Designing a minibinder for Cmr5

The site on Cmr5, a protein associated with the CRISPR type III-B RAMP module, poses a mixed chemical problem. Its helices present small alanines and larger nonpolar side chains alongside lysines, arginines and glutamates. A binder has to cover the oily surface while accommodating the charges nearby.

Target sequence: MDQAMALAAKDMLPEKIGKELRTRYRQLPVMLHTAGLAATYAFVLSKRDDSALGTAYRKVADGIRKHIGDRALIGGRTHWGDDFELLEALAQANRSDYMRASAEIFALATWLSRLAEARFRDANADSGTAAGEPQPSGEETT

Starting binder: SSKEARMESLESFLMKQLEPFVAEYKEKIKAAKDDDEDEDEEEVAKELANAPKDVEKFLEKLLEKSQ

Predicted complex (target, then binder):
């Protein structure tokens, strides 16, 4: 289950993750915990556009919808006509379905945040662009 | 219309969920300002604090497009 969740999260990430995206992925689990699944999903839907950031939010929205359908978490449904239909279904879901969907999406978002952080750190470690202070440890030995 | 009523009901439900998050997150913004890389976190925090307004506009656009 954890491997499947990690793979689903990996599919939701852009290949390159800058500081702006990394911070937003960090905050996604916080929003899910505090505001809940329906409100978080609505927010993610509202931020979609053609920018790099808006495209990342689109991937998150698509990933949430796909996971809920793949796991049949809300009403036993596996397919949603559009994102508004799912949003409405979340608002009307019975408590048991909603709690289960919320828990799985929170776990997914936690993986997303971890993978995004790792990808961000790999990119910065290779480039040495952290605050314009490249500090290769090996320089001192020569 | 009944679609307008459904949208208002959904909006009300969503705003009720967003209110405590916004209040709590504003306190987190104050704490995060002590870190030296928090300009991006401050920008994200402003974005998240605006979530109710952004969701409201999104729902209005959906209703407008559907009519």
């Amino acid at each position: 289950m954890d491997q499947a969740m990690a793979l689903a999260a990996k599919d939701m990430l852009p290949e390159k993750i800058g500081k702006e995206l990394r911070t937003r992925y960090r905050q996604l689990p916080v929003m899910l915990h505090t505001a809940g699944l329906a409100a978080t999903y609505a927010f993610v839907l509202s931020k979609r556009d053609d920018s790099a950031l808006g495209t990342a939010y689109r991937k998150v929205a698509d990933g949430i919808r796909k996971h809920i359908g793949d796991r049949a978490l809300i009403g036993g449904r596996t397919h949603w006509g559009d994102d508004f239909e799912l949003l409405e279904a979340l608002a009307q879901a019975n408590r048991s379905d909603y709690m289960r969907a919320s828990a799985e999406i929170f776990a997914l978002a936690t993986w997303l945040s971890r993978l995004a952080e790792a990808r961000f750190r790999d990119a910065n470690a290779d480039s040495g662009t952290a605050a314009g202070e490249p500090q290769p440890s090996g320089e001192e030995t020569t | 219309s009944s679609k307008e009523a459904r949208m208002e009901s959904l909006e009300s439900f969503l705003m009720k969920q967003l209110e405590p998050f916004v209040a709590e997150y504003k306190e987190k913004i104050k704490a995060a300002k002590d870190d030296d890389e928090d300009e991006d976190e401050e920008e994200v925090a402003k974005e998240l604090a605006n979530a109710p307004k952004d969701v409201e506009k999104f729902l209005e656009k959906l209703l407008e497009k559907s009519q």

The binder has 67 residues, forming two helices joined by a loop. All structures and binding outcomes here are computer predictions, not measurements. Each round makes replacements in the parent, the best design so far, and is judged against it.

1. What does V44→S/D54→S do to the starting binder? Prediction: binding is stronger, and this design becomes the parent. In helix 2, V44 lies against target T23 and R24, whereas serine keeps only R24. Position 54 trades its salt bridge to target K47 for a glancing contact. A small polar group may suit the charged surroundings better than valine, but the contacts alone do not explain the gain.

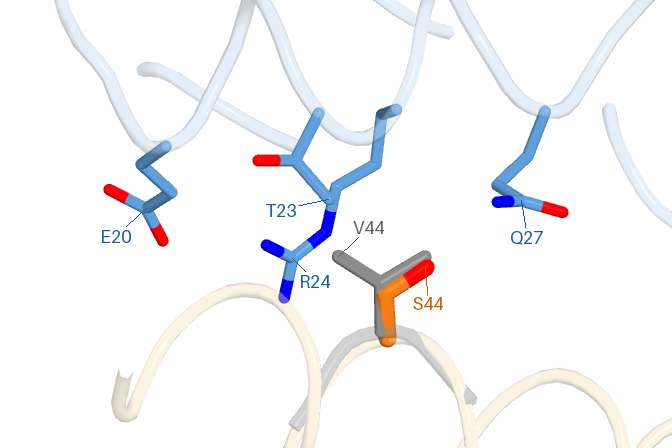
V44→S near target T23 and R24, with the old side chain gray, the new one orange and target residues blue. Throughout, dashed lines are the polar contacts of just the one model drawn; the text counts only contacts that most of the models share.

2. How does L18→Q/E47→D fare? Prediction: binding is much weaker, so the parent stays. L18, in helix 1, rests on target A39, which glutamine hardly reaches. In helix 2, the shorter acid at 47 keeps the salt bridge to target R24 and adds one to target K47. Since the charge pairing survives, a polar amide on a nonpolar patch is the likelier cause.

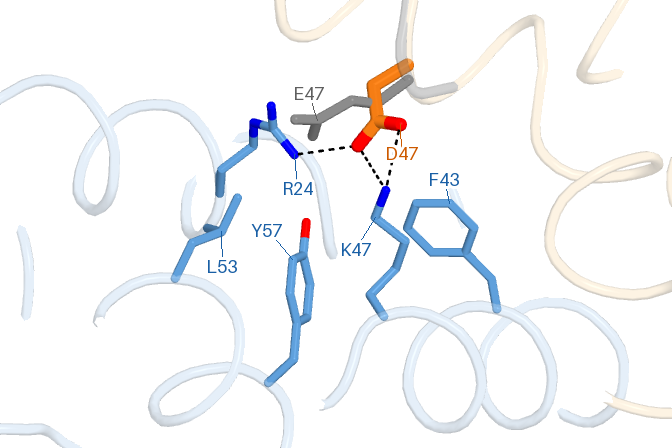
E47→D with target R24, K47 and Y57.

3. What follows from M7→I/L48→F? Prediction: binding is about the same, and neither replacement is kept. Isoleucine takes over methionine's contact with target F84. In helix 2, phenylalanine retains L48's contacts with target Q27 and F43 and also reaches R24, L28 and M31. Covering more surface brings no evident benefit here.

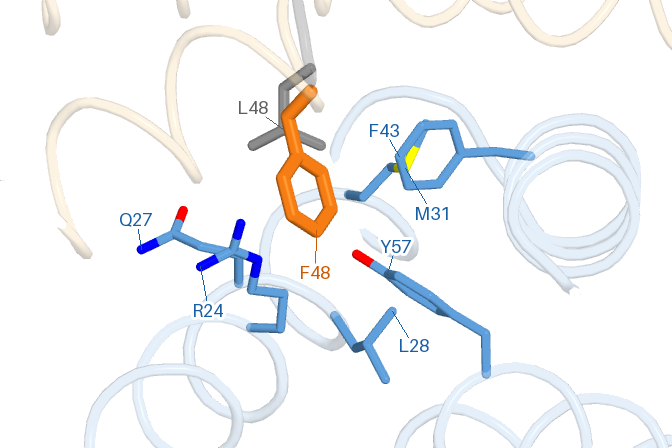
L48→F among target R24, Q27, L28, M31 and F43.

4. And if the parent receives D38→G/L62→I? Prediction: binding is essentially unchanged, and the parent remains. Glycine removes the loop's salt bridge to target K19, while isoleucine, late in helix 2, meets target F84 as leucine does. The bridge seems dispensable, perhaps because water competes for exposed charges.

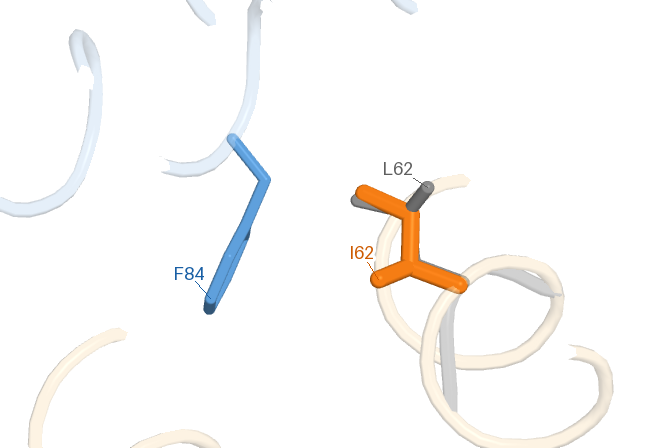
L62→I beside target F84.

5. Where does M7→E/L18→Q/E24→G lead? Prediction: binding is far weaker, and the variant is dropped. It has no reliable modelled placement, so only the old contacts are known: M7 on target F84, L18 on target A39 and E24 grazing target T34. Making two nonpolar contacts polar could be costly, and glycine may also loosen helix 1.

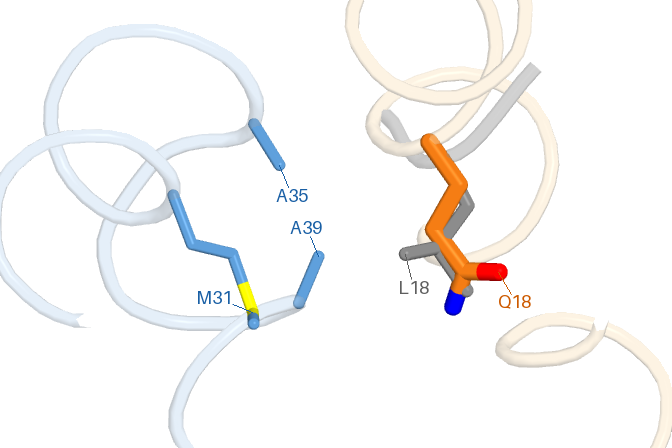
L18→Q with target M31, A35 and A39.

6. What comes of F13→S/A51→M? Prediction: binding weakens sharply, leaving the parent in place. The F13 ring in helix 1 covers target A38 and A91, but serine makes no lasting contact, and binder L14 loses target A42. Methionine in helix 2 keeps alanine's contact with target F43 and adds M31. Losing the ring plausibly outweighs that addition, though crowding at 51 is also possible.

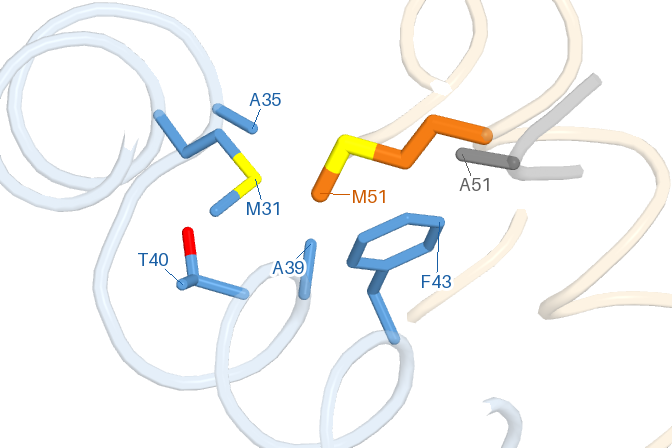
A51→M near target M31, A39 and F43.

7. How does M7→F/F13→Y compare? Prediction: binding is stronger, and both replacements enter the parent. Phenylalanine follows methionine onto target F84, where two aromatic rings may fit well together. Tyrosine stays on target A91 but gives up A38. Its hydroxyl has no clear partner, and either replacement could supply the gain.

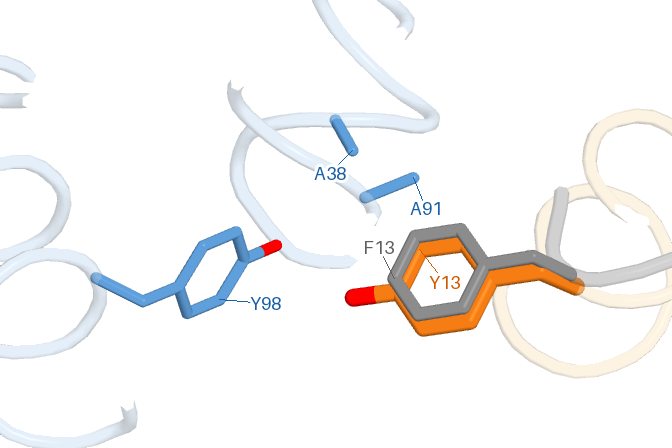
F13→Y with target A38, A91 and Y98.

8. What is the effect of K3→L/E37→D/D40→A? Prediction: binding hardly changes, so nothing is carried forward. Position 3 in helix 1 and position 37 in the loop have no steady target contact before or after. D40, in helix 2, lies against target K19 and T23, while alanine meets K19 and E20 and forms a backbone hydrogen bond to R24. An acid at 40 appears optional.

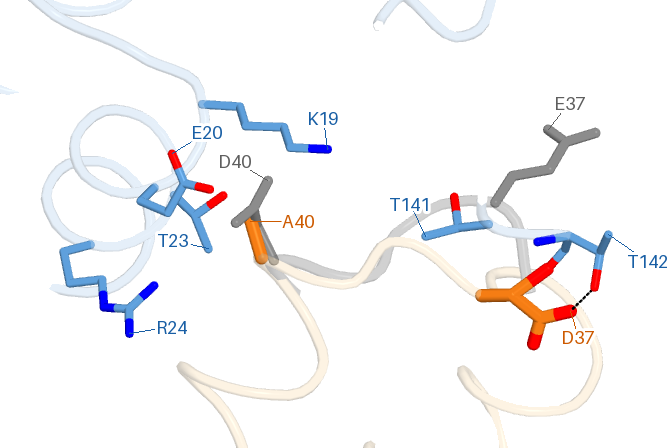
D40→A and E37→D, shown with target K19, E20, T23 and R24.

9. What happens with F7→D/E41→N/S44→F? Prediction: binding is weaker, and the parent is retained. Aspartate lets go of target F84, and nearby the binder's R6 loses its salt bridge to target E88. Asparagine in helix 2 gives up E41's bridge to target R26. Phenylalanine at 44 extends from target R24 to T23, Q27 and F43, but apparently cannot offset the losses.

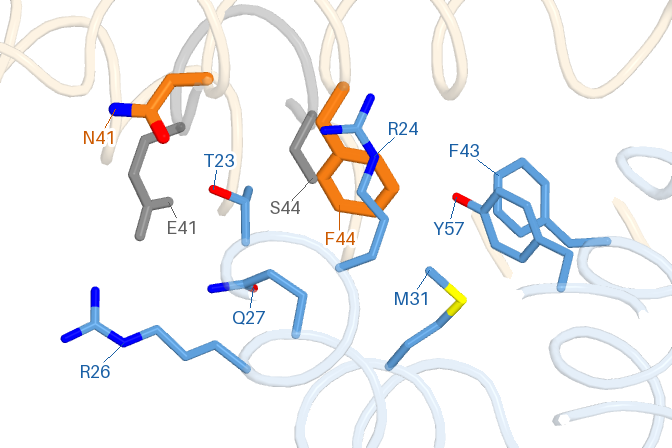
S44→F and E41→N among target T23, R24, R26, Q27 and F43.

10. How does the binder respond to Y13→F/L18→N? Prediction: binding is much weaker, and both are discarded. Phenylalanine keeps target A91 and regains A38, while asparagine only brushes target A35 and A39 in place of leucine's firm contact with A39. Phenylalanine served at 13 in earlier parents, so suspicion falls mainly on another amide at 18.

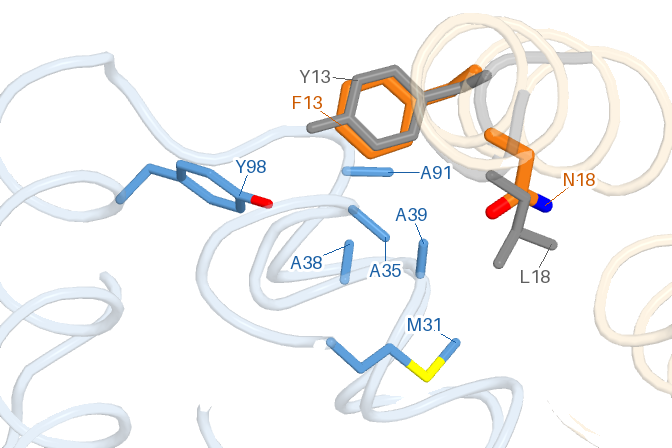
Y13→F and L18→N with target A35, A38, A39 and A91.

11. What does F7→L/F58→L bring? Prediction: weaker binding, so the parent stands. Leucine at 7 still meets target F84. At 58, in helix 2, leucine keeps the ring's contacts with target L45 and S46 and adds A42. With the partners preserved, the loss may reflect a poorer fit at one of the two positions.

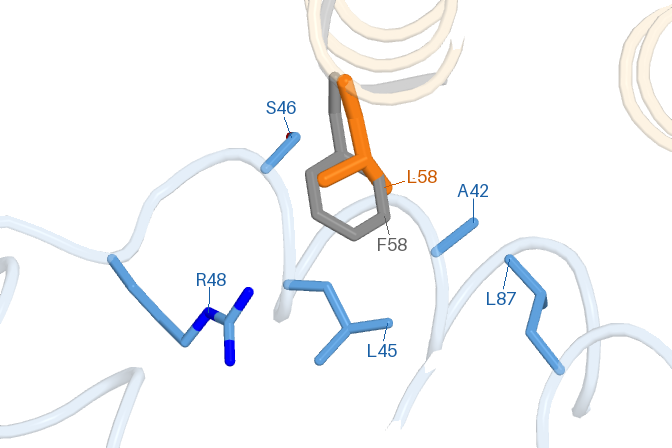
F58→L beside target A42, L45 and S46.

12. What about D34→A/L48→N/P52→A? Prediction: binding is stronger, making this the new parent. L48 lies against target Q27, M31 and F43, whereas asparagine makes a hydrogen bond to Q27, pairing amide with amide. Positions 34 and 52 have no steady target contact in either form, although removing proline may stabilize helix 2. The three contributions cannot be separated.

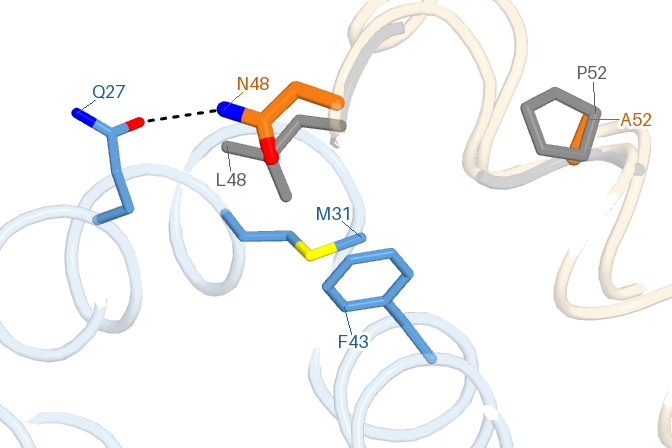
L48→N and P52→A, shown with target Q27, M31 and F43.

13. Where does Y13→I/D40→Q/E47→K leave the design? Prediction: binding is far weaker, and the parent is kept. The variant settles into no trustworthy arrangement. In the parent, Y13 covers target A91, D40 meets target K19 and E20, and E47 forms salt bridges with target R24 and K47. Lysine facing those two positive charges would probably be repelled, and losing the ring at 13 may add to the cost.

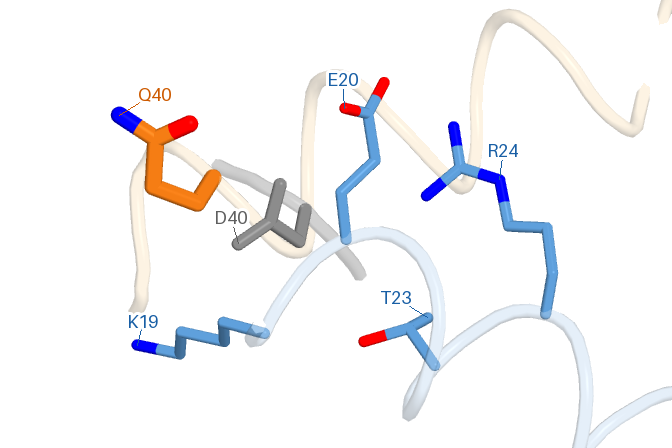
D40→Q near target K19, E20, T23 and R24, with the variant laid onto the earlier design's pose.

14. What results from D38→P/E43→S? Prediction: binding drops steeply, and neither is adopted. Proline removes the salt bridge to target K19, while position 43 in helix 2 only skims target R24 either way. Binder S44 also loses target R24, and N48 its hydrogen bond to target Q27. Since round 4 tolerates losing the same bridge, a constrained loop or the loss of E43 seems the likelier cause.

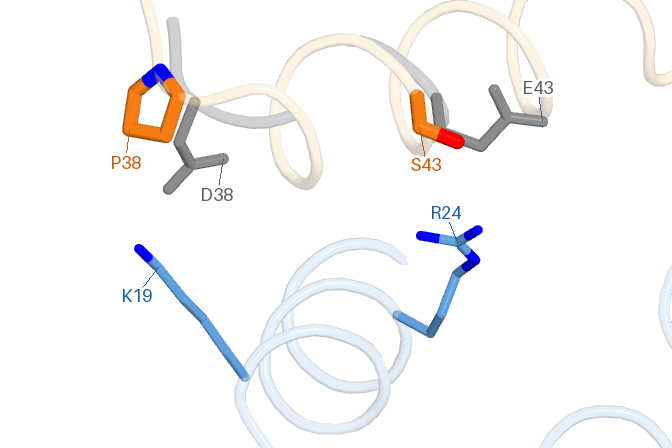
D38→P and E43→S with target K19 and R24.

15. How does R6→N/Y13→F/E43→A perform? Prediction: binding is weaker, so the parent continues. Asparagine in helix 1 loses R6's salt bridge to target E88. Phenylalanine stays on target A91, and alanine, like E43, scarcely reaches target R24. The broken bridge is the visible loss, but the missing hydroxyl or acid could also matter.

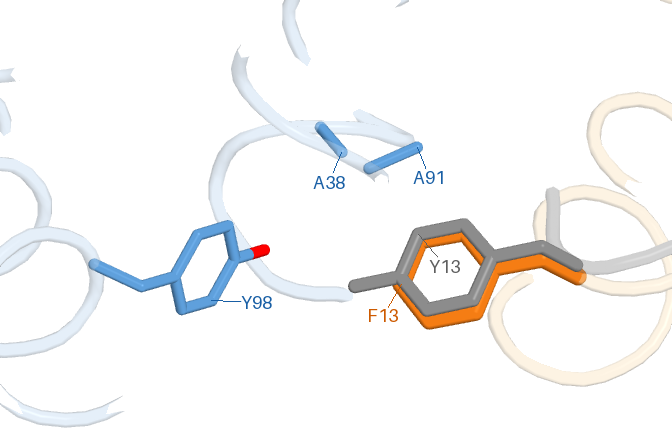
Y13→F near target A38, A91 and Y98.

16. What does F21→P/D40→L/F58→Y do? Prediction: binding is much weaker, and the variant is set aside. F21 covers target M31 and T34, while proline meets T34 and A35. Positions 40 and 58 keep their partners, but the binder loses Y25's hydrogen bond to target Q27 and the salt bridges from D38 and E41. Proline lacks a backbone hydrogen bond donor and may distort helix 1, which would fit such scattered losses.

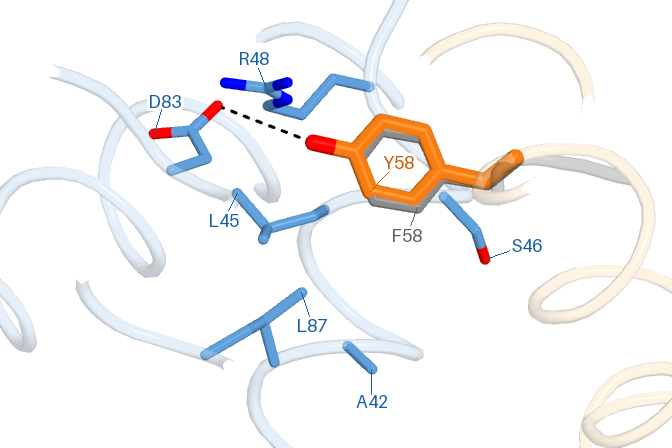
F58→Y with target A42, L45 and S46.

17. And with E43→S/F58→L? Prediction: binding is far weaker, and the parent is unchanged. No dependable complex emerges. The parent's F58 rests on target L45 and S46, and its E43 barely reaches target R24, so those contacts do little to explain a loss this large. E43 might offer longer-range attraction to the basic patch, or support helix 2 better than serine.

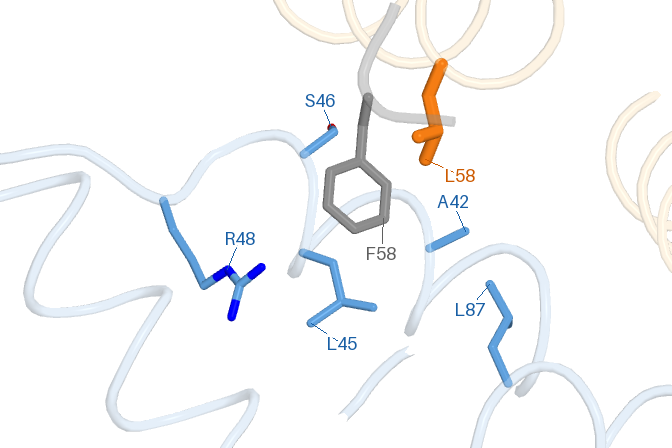
F58→L near target A42, L45 and S46.

18. What is the outcome of F58→L/L62→M? Prediction: binding is about level with the parent, which stays. Leucine keeps target L45 and S46 and adds A42, while methionine keeps target F84 and adds D83. Leucine can therefore serve at 58. Unless methionine is compensating, this points to F7→L in round 11 and E43→S in round 17 as the more damaging replacements.

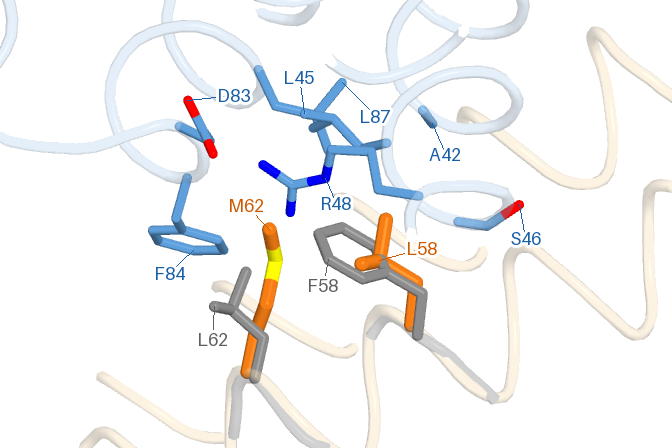
F58→L and L62→M among target A42, L45, S46, D83 and F84.

The best design overall comes from round 12 and carries V44→S/D54→S, M7→F/F13→Y and D34→A/L48→N/P52→A. Its predicted binding is much stronger than that of the starting binder, and its interface is modelled with confidence.

Final binder: SSKEARFESLESYLMKQLEPFVAEYKEKIKAAKADDEDEDEEESAKENANAAKSVEKFLEKLLEKSQ

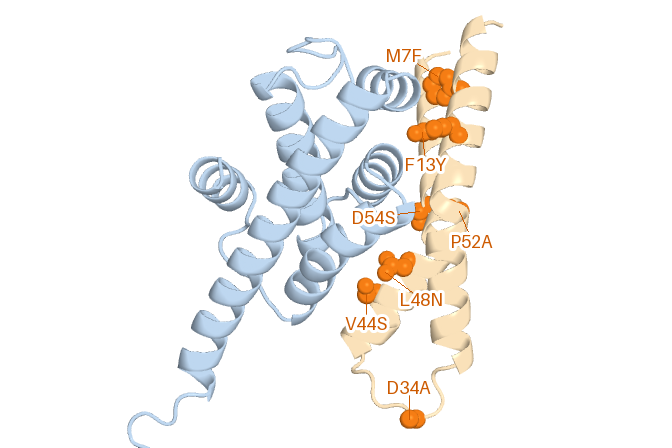
The final complex, with the target pale blue, the binder pale orange and side chains that differ from the start as orange spheres.

The predictions favor a binder that covers this target's nonpolar surface with both helices. On helix 1, they favor a ring at 7 against target F84, a ring at 13 over target A91, and leucine at 18 on target A39. Binder L10, L14 and F21 complete that face. On helix 2, A51 and V55 meet target F43, while 58 and 62 accept more than one sizeable nonpolar side chain against target L45 and F84, respectively.

Around this core, the favored design is polar, with serines at 44 and 54, N48 bonding to target Q27, and R6 pairing with target E88. It keeps an acid at 47 facing target R24 and K47, along with E43, whose every replacement accompanies weaker predicted binding despite its slight contact. Because the replacements come in groups, each preference is an inference. The predictions argue against acids at 7, amides at 18, losing the ring at 13, a positive charge at 47, and proline at 21 or 38.